# Side-chain changes in a minibinder against UPF0311 protein CI15_33070

A site built mostly from β-strands posed a mixed chemical problem: a helical binder had to cover exposed nonpolar groups while accommodating the polar and charged side chains among them. The target was UPF0311 protein CI15_33070 from Pseudomonadota, and the binder was a 74-residue minibinder.

Target sequence: MPDSVFETLPVPLKTIATQPLFVMRLDVKPIVVVGQTPGPFRRVGIVPSGTFAGERLSGTVLDGGSDWQTVRDDGSTTLDVRLLLKSDDDVTIAMSYRGVRHGPAELIERLERGQVIDPASYYFRIAPIFEAPAGRYEWLNRIIAVGTGHRFESGPVYSVFEVL

Starting binder sequence: GPEEAKEELEELIKKLPEDDQVFFELAARMPQKAQDRGEELAESGEDPEEAEELLERAEALYKFLIRQAKKILQ

This is the structural model for those sequences.
């Protein structure tokens, strides 16, 4: 029953399909807390480095990235991240993503203290977009991606998928 | 070839902190898939040019991961 409305739609509108794009790890410095502002409760993660690997592209994350987090009244966190990637064949690609992380308050508190948490026990999802120069990776300009993440003590690991 | 690089990567992964092992184990699935497909095509003889390309790509990806793992271990 849940899919009956979607079954009447044209084929491209019935489902969303994805395929793997890459996995990525980020090194993140200890969070920098701005604190409660008249708008958000602001935290910023500084990202000096990382690695990504996929079938069509692999490389490293350049220094200078940052994760601008908002902690919301319900305890959830939104992410606003901007990174520069360098492919292993020396092409610079910009990556930006928004994301949401939330779960039971006790689990989130343990996660914030660096404790080991089951990735399935909380929600962590991102929606990247890319900017790439003309050439081998220009197709990245024409996609939207989605991803799942898990926060380890040293930084997150993401699985990133191209939306088809 | 890719099998030699795969074996080196597997040995390096054992030396990494657990957090990094998770990443590298996930990342290694991609060259493994290319290696498996390339070996399948090579054995069948169906497309020897594609088989060679896949095996070269698998080896290159394994070597990339080896370099990244070594940086962490330094």
């Amino acid at each position: 029953m849940p899919d009956s409305v979607f079954e009447t739609l044209p084929v491209p509108l019935k489902t969303i399909a994805t395929q793997p794009l890459f996995v990525m790890r980020l090194d993140v410095k200890p969070i920098v807390v701005v604190g409660q502002t008249p708008g958000p409760f602001r935290r910023v993660g500084i990202v000096p480095s990382g690695t990504f690997a996929g079938e069509r592209l692999s490389g490293t994350v350049l220094d200078g990235g940052s994760d601008w987090q908002t902690v919301r009244d319900d305890g959830s966190t939104t992410l606003d991240v901007r990174l520069l990637l360098k492919s292993d064949d020396d092409v610079t690609i910009a990556m930006s993503y928004r994301g949401v992380r939330h779960g039971p308050a006790e689990l989130i508190e343990r996660l914030e203290r660096g404790q080991v948490i089951d990735p399935a026990s909380y929600y962590f999802r991102i929606a990247p977009i890319f900017e790439a120069p003309a050439g081998r990776y220009e197709w990245l300009n024409r996609i939207i991606a989605v991803g799942t993440g898990h926060r380890f003590e040293s930084g997150p690991v993401y699985s990133v998928f191209e939306v088809l | 070839g890719p099998e030699e690089a795969k074996e080196e990567l597997e040995e390096l992964i054992k030396k990494l902190p657990e957090d990094d092992q998770v990443f590298f184990e996930l990342a290694a699935r991609m060259p493994q898939k290319a290696q498996d497909r390339g070996e399948e095509l090579a054995e069948s003889g169906e497309d020897p040019e594609e088989a060679e390309e896949l095996l070269e790509r698998a080896e290159a990806l394994y070597k990339f991961l080896i370099r990244q793992a070594k940086k962490i271990l330094q």

All structures and binding outcomes were computed, with no affinity measurements behind them. Each mutant was made from, and compared with, the best design so far, called the reference.

## 1. L61T+F64L

L61T+F64L gave a large predicted loss. On binder helix 3, Phe64 had rested against target Thr51, Ser58, Gly59 and Asp88, while Leu61 only grazed Gly54 and Ser58. The mutant could not be placed reliably on the target. Losing the aromatic ring was a plausible cause, but the two changes were not separated.

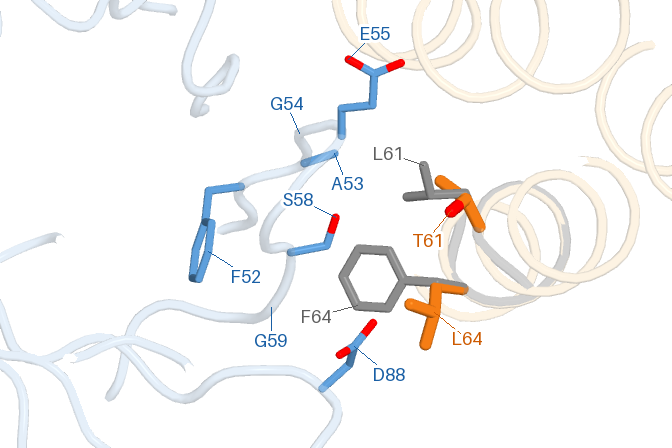
L61T+F64L laid onto the reference pose near target Gly54, Ser58, Gly59 and Asp88, with old side chains gray, new ones orange and target residues blue. The close-ups each come from a single predicted structure, whose polar contacts are dashed; the discussion ignores those that don't recur across predictions.

## 2. D19E+F64L

D19E+F64L was predicted to weaken binding greatly. It lengthened the binder's acidic side chain beside target Phe152 and again removed the Phe64 ring, leaving no dependable binding mode. Suspicion fell on the shared F64L change, although it was not tested alone.

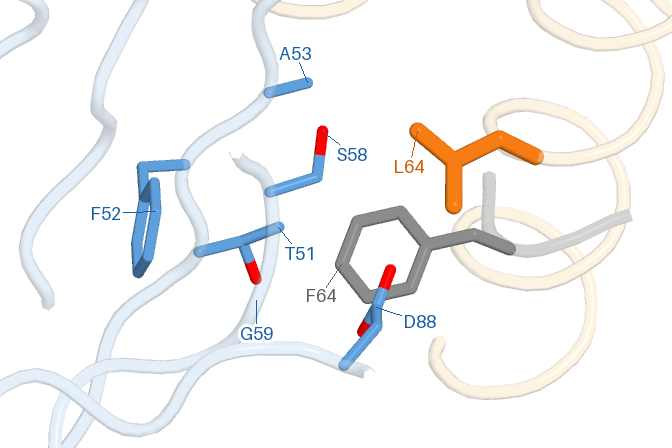
The F64L change beside target Thr51, Ser58, Gly59 and Asp88.

## 3. R29Q

R29Q was predicted to be harmless but brought no gain, so the starting design remained the reference. Neither arginine nor glutamine at this helix 2 position made lasting contact with the target, which probably made the charge dispensable.

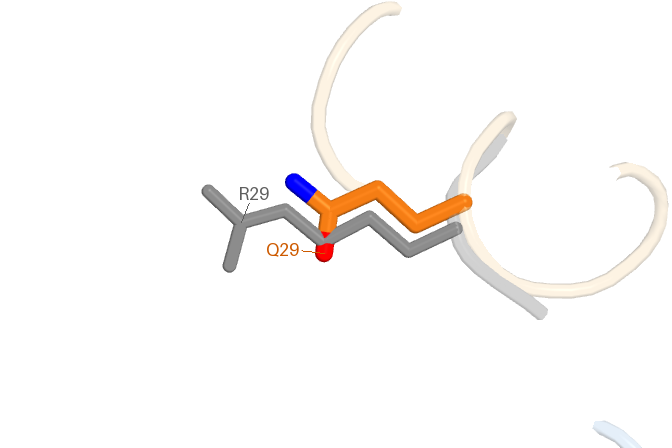
R29Q, with no target residue near enough to be drawn.

## 4. Q68T

Q68T was expected to reduce affinity sharply. Gln68 on binder helix 3 had lain against target Thr51, and the mutant had no well-defined placement. Threonine is shorter and β-branched, so it may have fitted poorly or disturbed the helix.

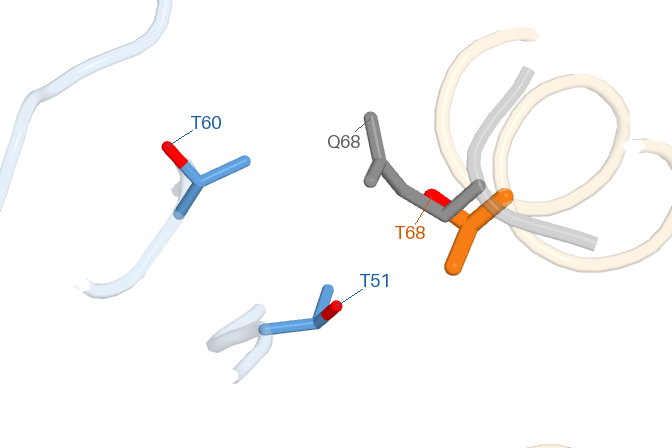
Q68T near target Thr51 and Thr60.

## 5. D19Q

D19Q produced a predicted gain and became the reference. Asp19 on binder helix 2 had simply leaned on target Phe152. Gln19 kept that contact, reached Glu153, and formed hydrogen bonds to the backbone of Glu153 and Ser154 and to the Ser154 side chain. The longer, neutral amide can donate hydrogen bonds as well as accept them, which apparently suited this part of the target.

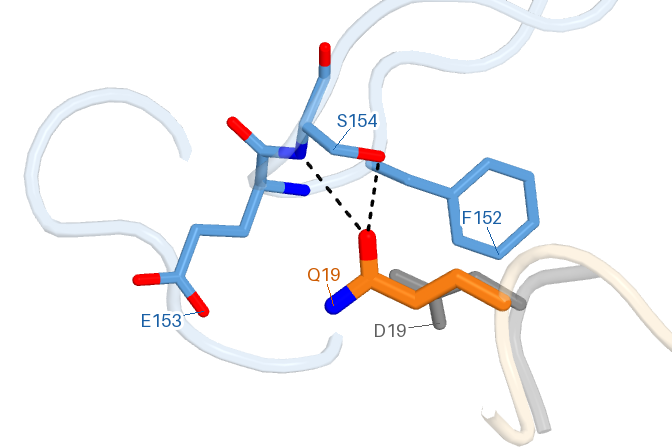
D19Q with target Phe152, Glu153 and Ser154.

## 6. Q19W

Q19W was predicted to be very harmful. Tryptophan still met target Phe152, but the hydrogen bonds to Glu153 and Ser154 disappeared, and binder Val22 lost its own contact with Phe152. A bulky ring seemed a poor substitute for the amide's polar interactions.

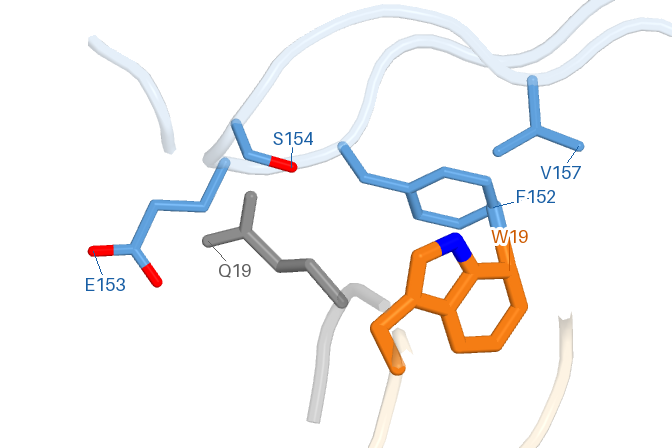
Q19W with target Phe152, Glu153, Ser154 and Val157.

## 7. L65K

L65K was predicted to weaken binding. Leu65 on binder helix 3 had only brushed target Ala53, whereas lysine formed a salt bridge with Asp88. The binder shifted: its Leu26 met target Ala53, its Arg29 met Glu55, and its Arg57 paired with Asp89. Meanwhile, binder Gln19 lost its contact with Phe152 and its hydrogen bonds to Ser154, a cost that may have outweighed the new ion pairs.

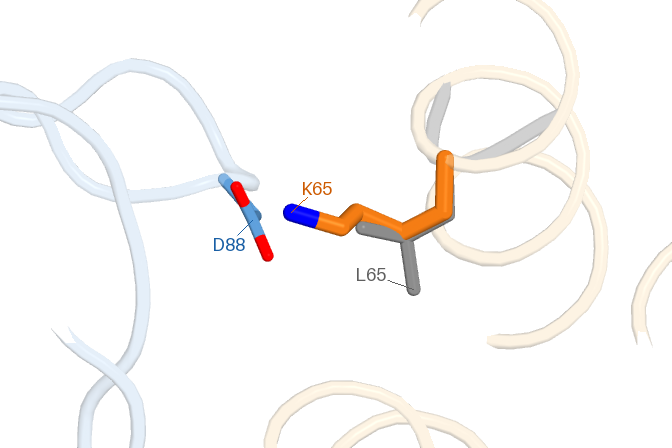
L65K near target Asp88, with the old binder laid onto the new pose.

## 8. F23Y

F23Y led to a large predicted loss. Phe23 on binder helix 2 had sat among target Val23, Met24, Arg25, Thr51 and Val157, and no reliable complex emerged with tyrosine. The added hydroxyl probably lacked either room or a hydrogen-bond partner there.

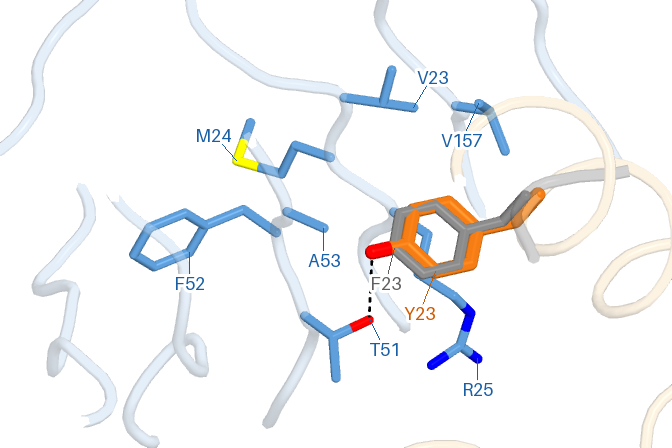
F23Y among target Val23, Met24, Arg25, Thr51 and Val157.

## 9. L65S

L65S was expected to reduce affinity. Serine gave up leucine's light contact with target Ala53. Binder Phe23 gained contact with Phe52, but Gln19 lost its hydrogen bond to the target's Ser154 backbone. Leu65 may therefore have helped position the binder's helices despite contributing little direct contact.

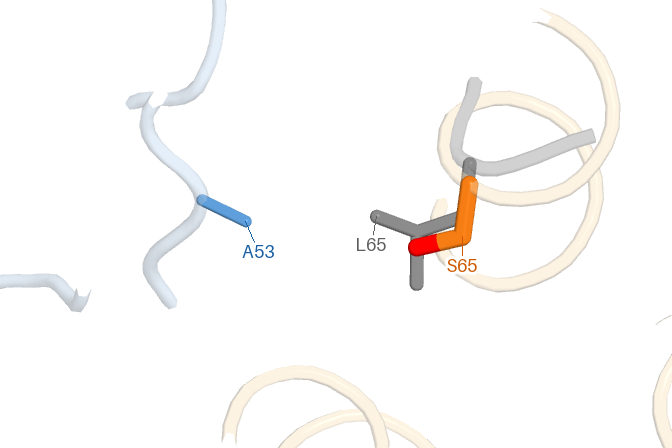
L65S beside target Ala53.

## 10. M30K

M30K was predicted to weaken binding severely. Met30 on binder helix 2 had covered target Ala53, Gly54 and Glu55, and the mutant's placement was uncertain. Despite the nearby glutamate, this patch appeared to prefer an uncharged side chain, perhaps because burying lysine's charge is costly.

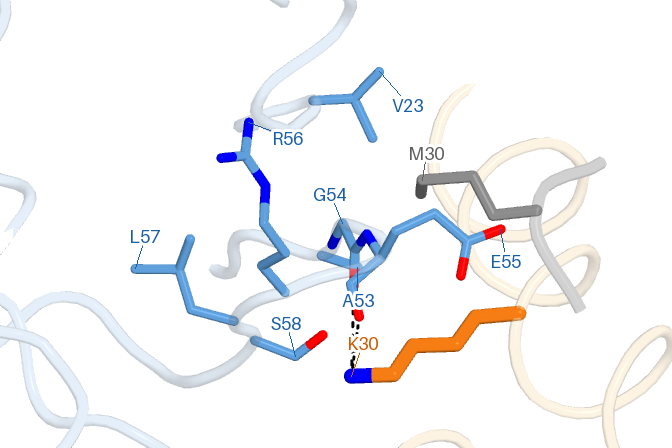
M30K near target Val23, Ala53, Gly54, Glu55 and Arg56.

## 11. M30Y

M30Y was predicted to be helpful and joined D19Q in the reference. Tyrosine retained the contacts with target Ala53, Gly54 and Glu55 and extended to Pro20, while binder Phe23 gained contact with Phe52. A side chain less flexible than methionine may have settled better on this surface.

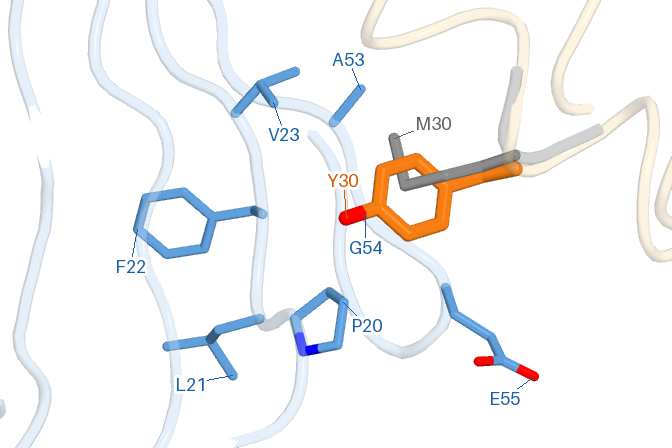
M30Y with target Pro20, Ala53, Gly54 and Glu55.

## 12. Q19F+F64E

Q19F+F64E gave a large predicted loss. The mutant could not be positioned with confidence. One change removed the binder amide that bonded to target Ser154, and the other replaced a well-packed ring with a carboxylate near target Asp88, inviting repulsion. Either or both could have been responsible.

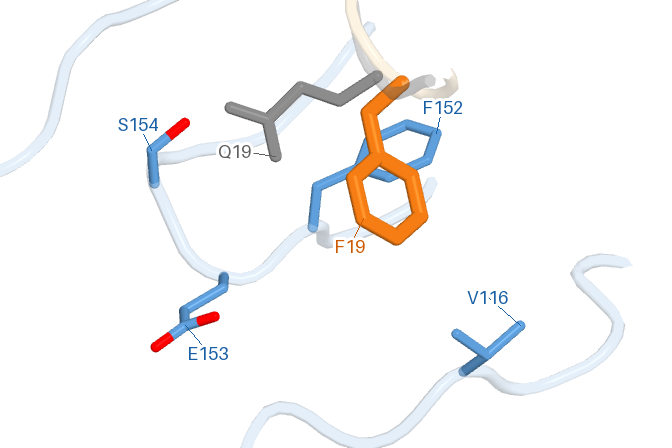
The Q19F change laid onto the reference pose near target Val116, Phe152, Glu153 and Ser154.

## 13. Q68A+I72D

Q68A+I72D left predicted binding about the same and was not carried forward. On binder helix 3, Ala68 only skimmed target Arg25 and Thr51, while Asp72 replaced isoleucine's packing against Arg25 with a salt bridge. Binder Phe24 gained contact with target Arg25, Tyr30 with Phe22, and Arg57 with Glu55 through a salt bridge, but Phe23 lost Val157. Gln68 was thus replaceable in this pairing, hinting that the Q68T loss involved threonine's shape, although Asp72 may have compensated here.

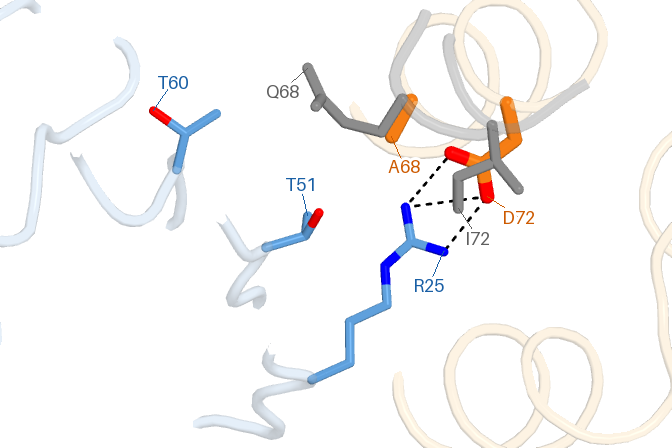
Q68A+I72D with target Arg25, Thr51 and Thr60.

## 14. I72V

I72V was predicted to be neutral, and the reference was retained. The shorter valine scarcely reached target Arg25, suggesting that isoleucine's contact there contributed little.

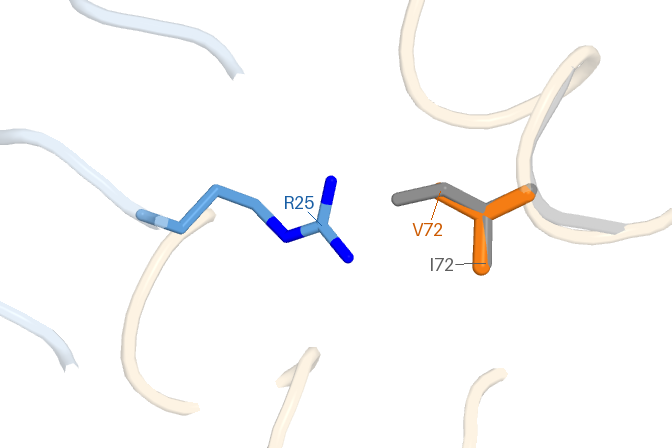
I72V beside target Arg25.

## 15. Y30I

Y30I was expected to leave affinity essentially unchanged, so Tyr30 stayed. Isoleucine held target Gly54 and Glu55 but gave up Pro20 and Ala53, and binder Leu26 lost target Val23. The contacts did not explain this tolerance, but an aromatic ring was apparently not required.

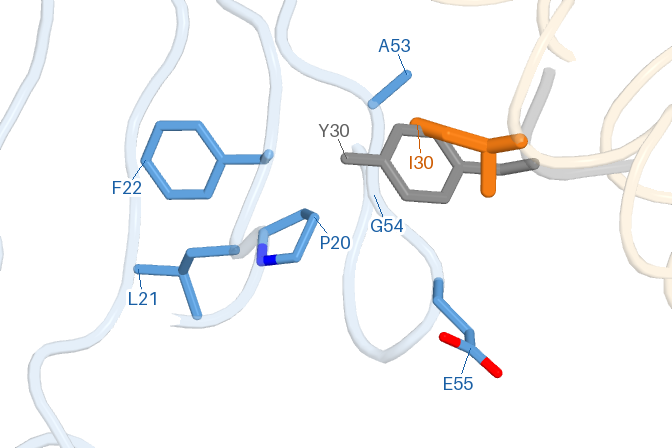
Y30I with target Pro20, Ala53, Gly54 and Glu55.

## 16. L65W

L65W was predicted to be strongly harmful. Tryptophan pressed against target Thr51, Phe52 and Ala53, and binder Leu61 reached Asp88. On helix 2, however, Val22 lost target Phe152, and Phe23 lost Met24 and Val157. The large indole may have made its contacts by unseating the neighbouring helix.

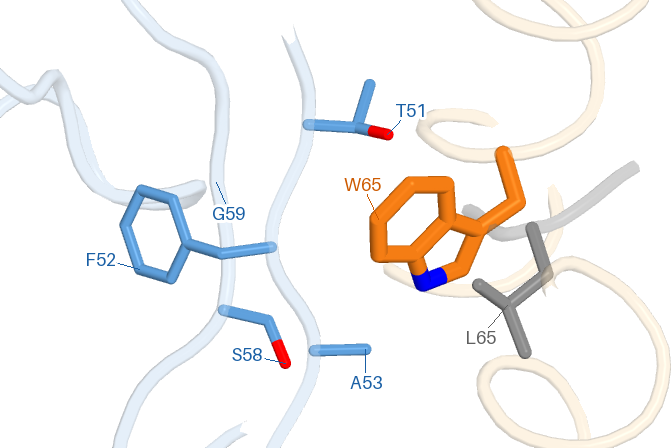
L65W near target Thr51, Phe52 and Ala53.

## 17. R29Q+Y30F

R29Q+Y30F was predicted to strengthen binding, and both changes entered the reference. Binder Phe30 kept tyrosine's partners and added target Phe22 and Val23, while Gln29 lightly touched Pro20 and Val23. Removing the hydroxyl plausibly let the ring sit closer to these nonpolar residues. R29Q alone had been neutral in the starting design, but a contribution alongside Phe30 could not be excluded.

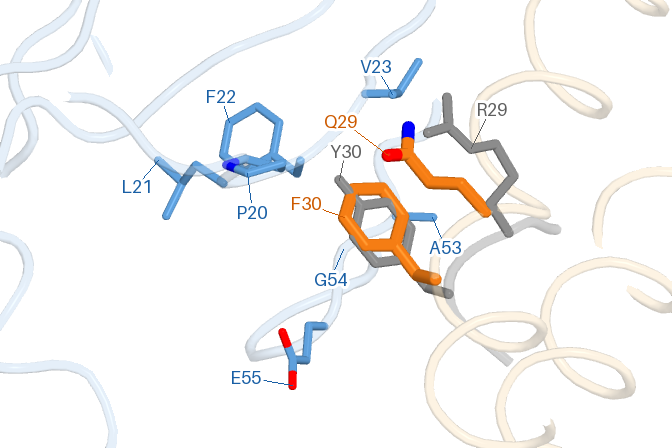
R29Q+Y30F with target Pro20, Phe22, Val23, Ala53, Gly54 and Glu55.

## 18. I72W

I72W resulted in a predicted loss. Like isoleucine, tryptophan lay against target Arg25, but binder Phe23 lost contact with Val157. The extra bulk found no new partner and may have disturbed the central packing.

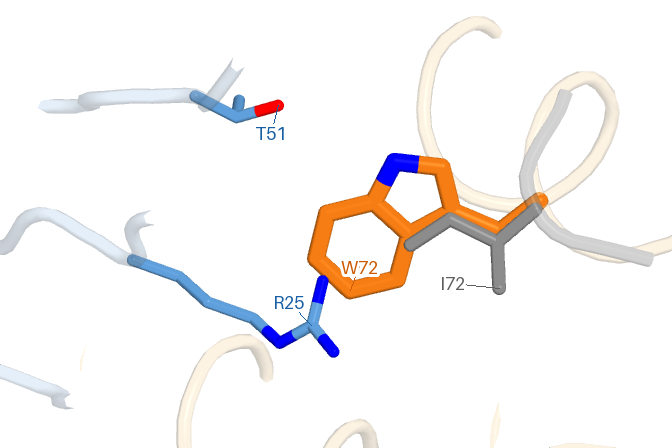
I72W near target Arg25 and Thr51.

## What the predictions favored

The best design was mutant 17, which differed from the start by D19Q+R29Q+M30F. It showed a large predicted gain over the starting design and a confidently modelled interface.

Final binder sequence: GPEEAKEELEELIKKLPEQDQVFFELAAQFPQKAQDRGEELAESGEDPEEAEELLERAEALYKFLIRQAKKILQ

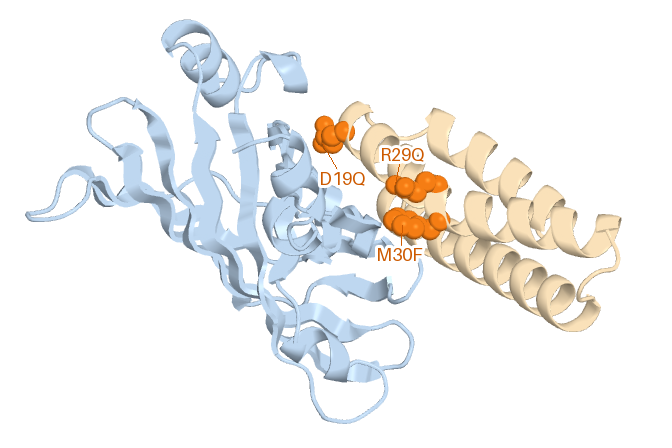
The whole final complex, with the target pale blue, the binder pale orange and the side chains changed by D19Q+R29Q+M30F as orange spheres.

The predictions favored an interface carried by three nonpolar binder side chains. Phe23 sat among target Val23, Met24, Arg25, Thr51, Phe52 and Val157 and did not tolerate an added hydroxyl. Position 30 called for a sizeable hydrophobic residue near target Gly54 and Glu55: tyrosine and isoleucine performed alike, and the best design used phenylalanine. Phe64 covered target Thr51, Ser58, Gly59 and Asp88, and every mutant lacking it showed a large predicted loss, although each carried a second change.

Beside this core, glutamine was preferred at binder position 19, where it touched target Phe152 and hydrogen-bonded to Ser154. Binder Asp20 formed a salt bridge with target Arg25, Val22 met Phe152, and Leu26 met Val23, but these positions were not varied. Leucine was favored at binder position 65, while position 29 accepted arginine or glutamine and position 72 accepted isoleucine or valine.

The predictions argued against lysine at binder position 30, threonine at 68, lysine or serine at 65, and tryptophan at 19, 65 or 72. New contacts from position 65 did not pay off when they came with the loss of those made by Gln19 or Phe23.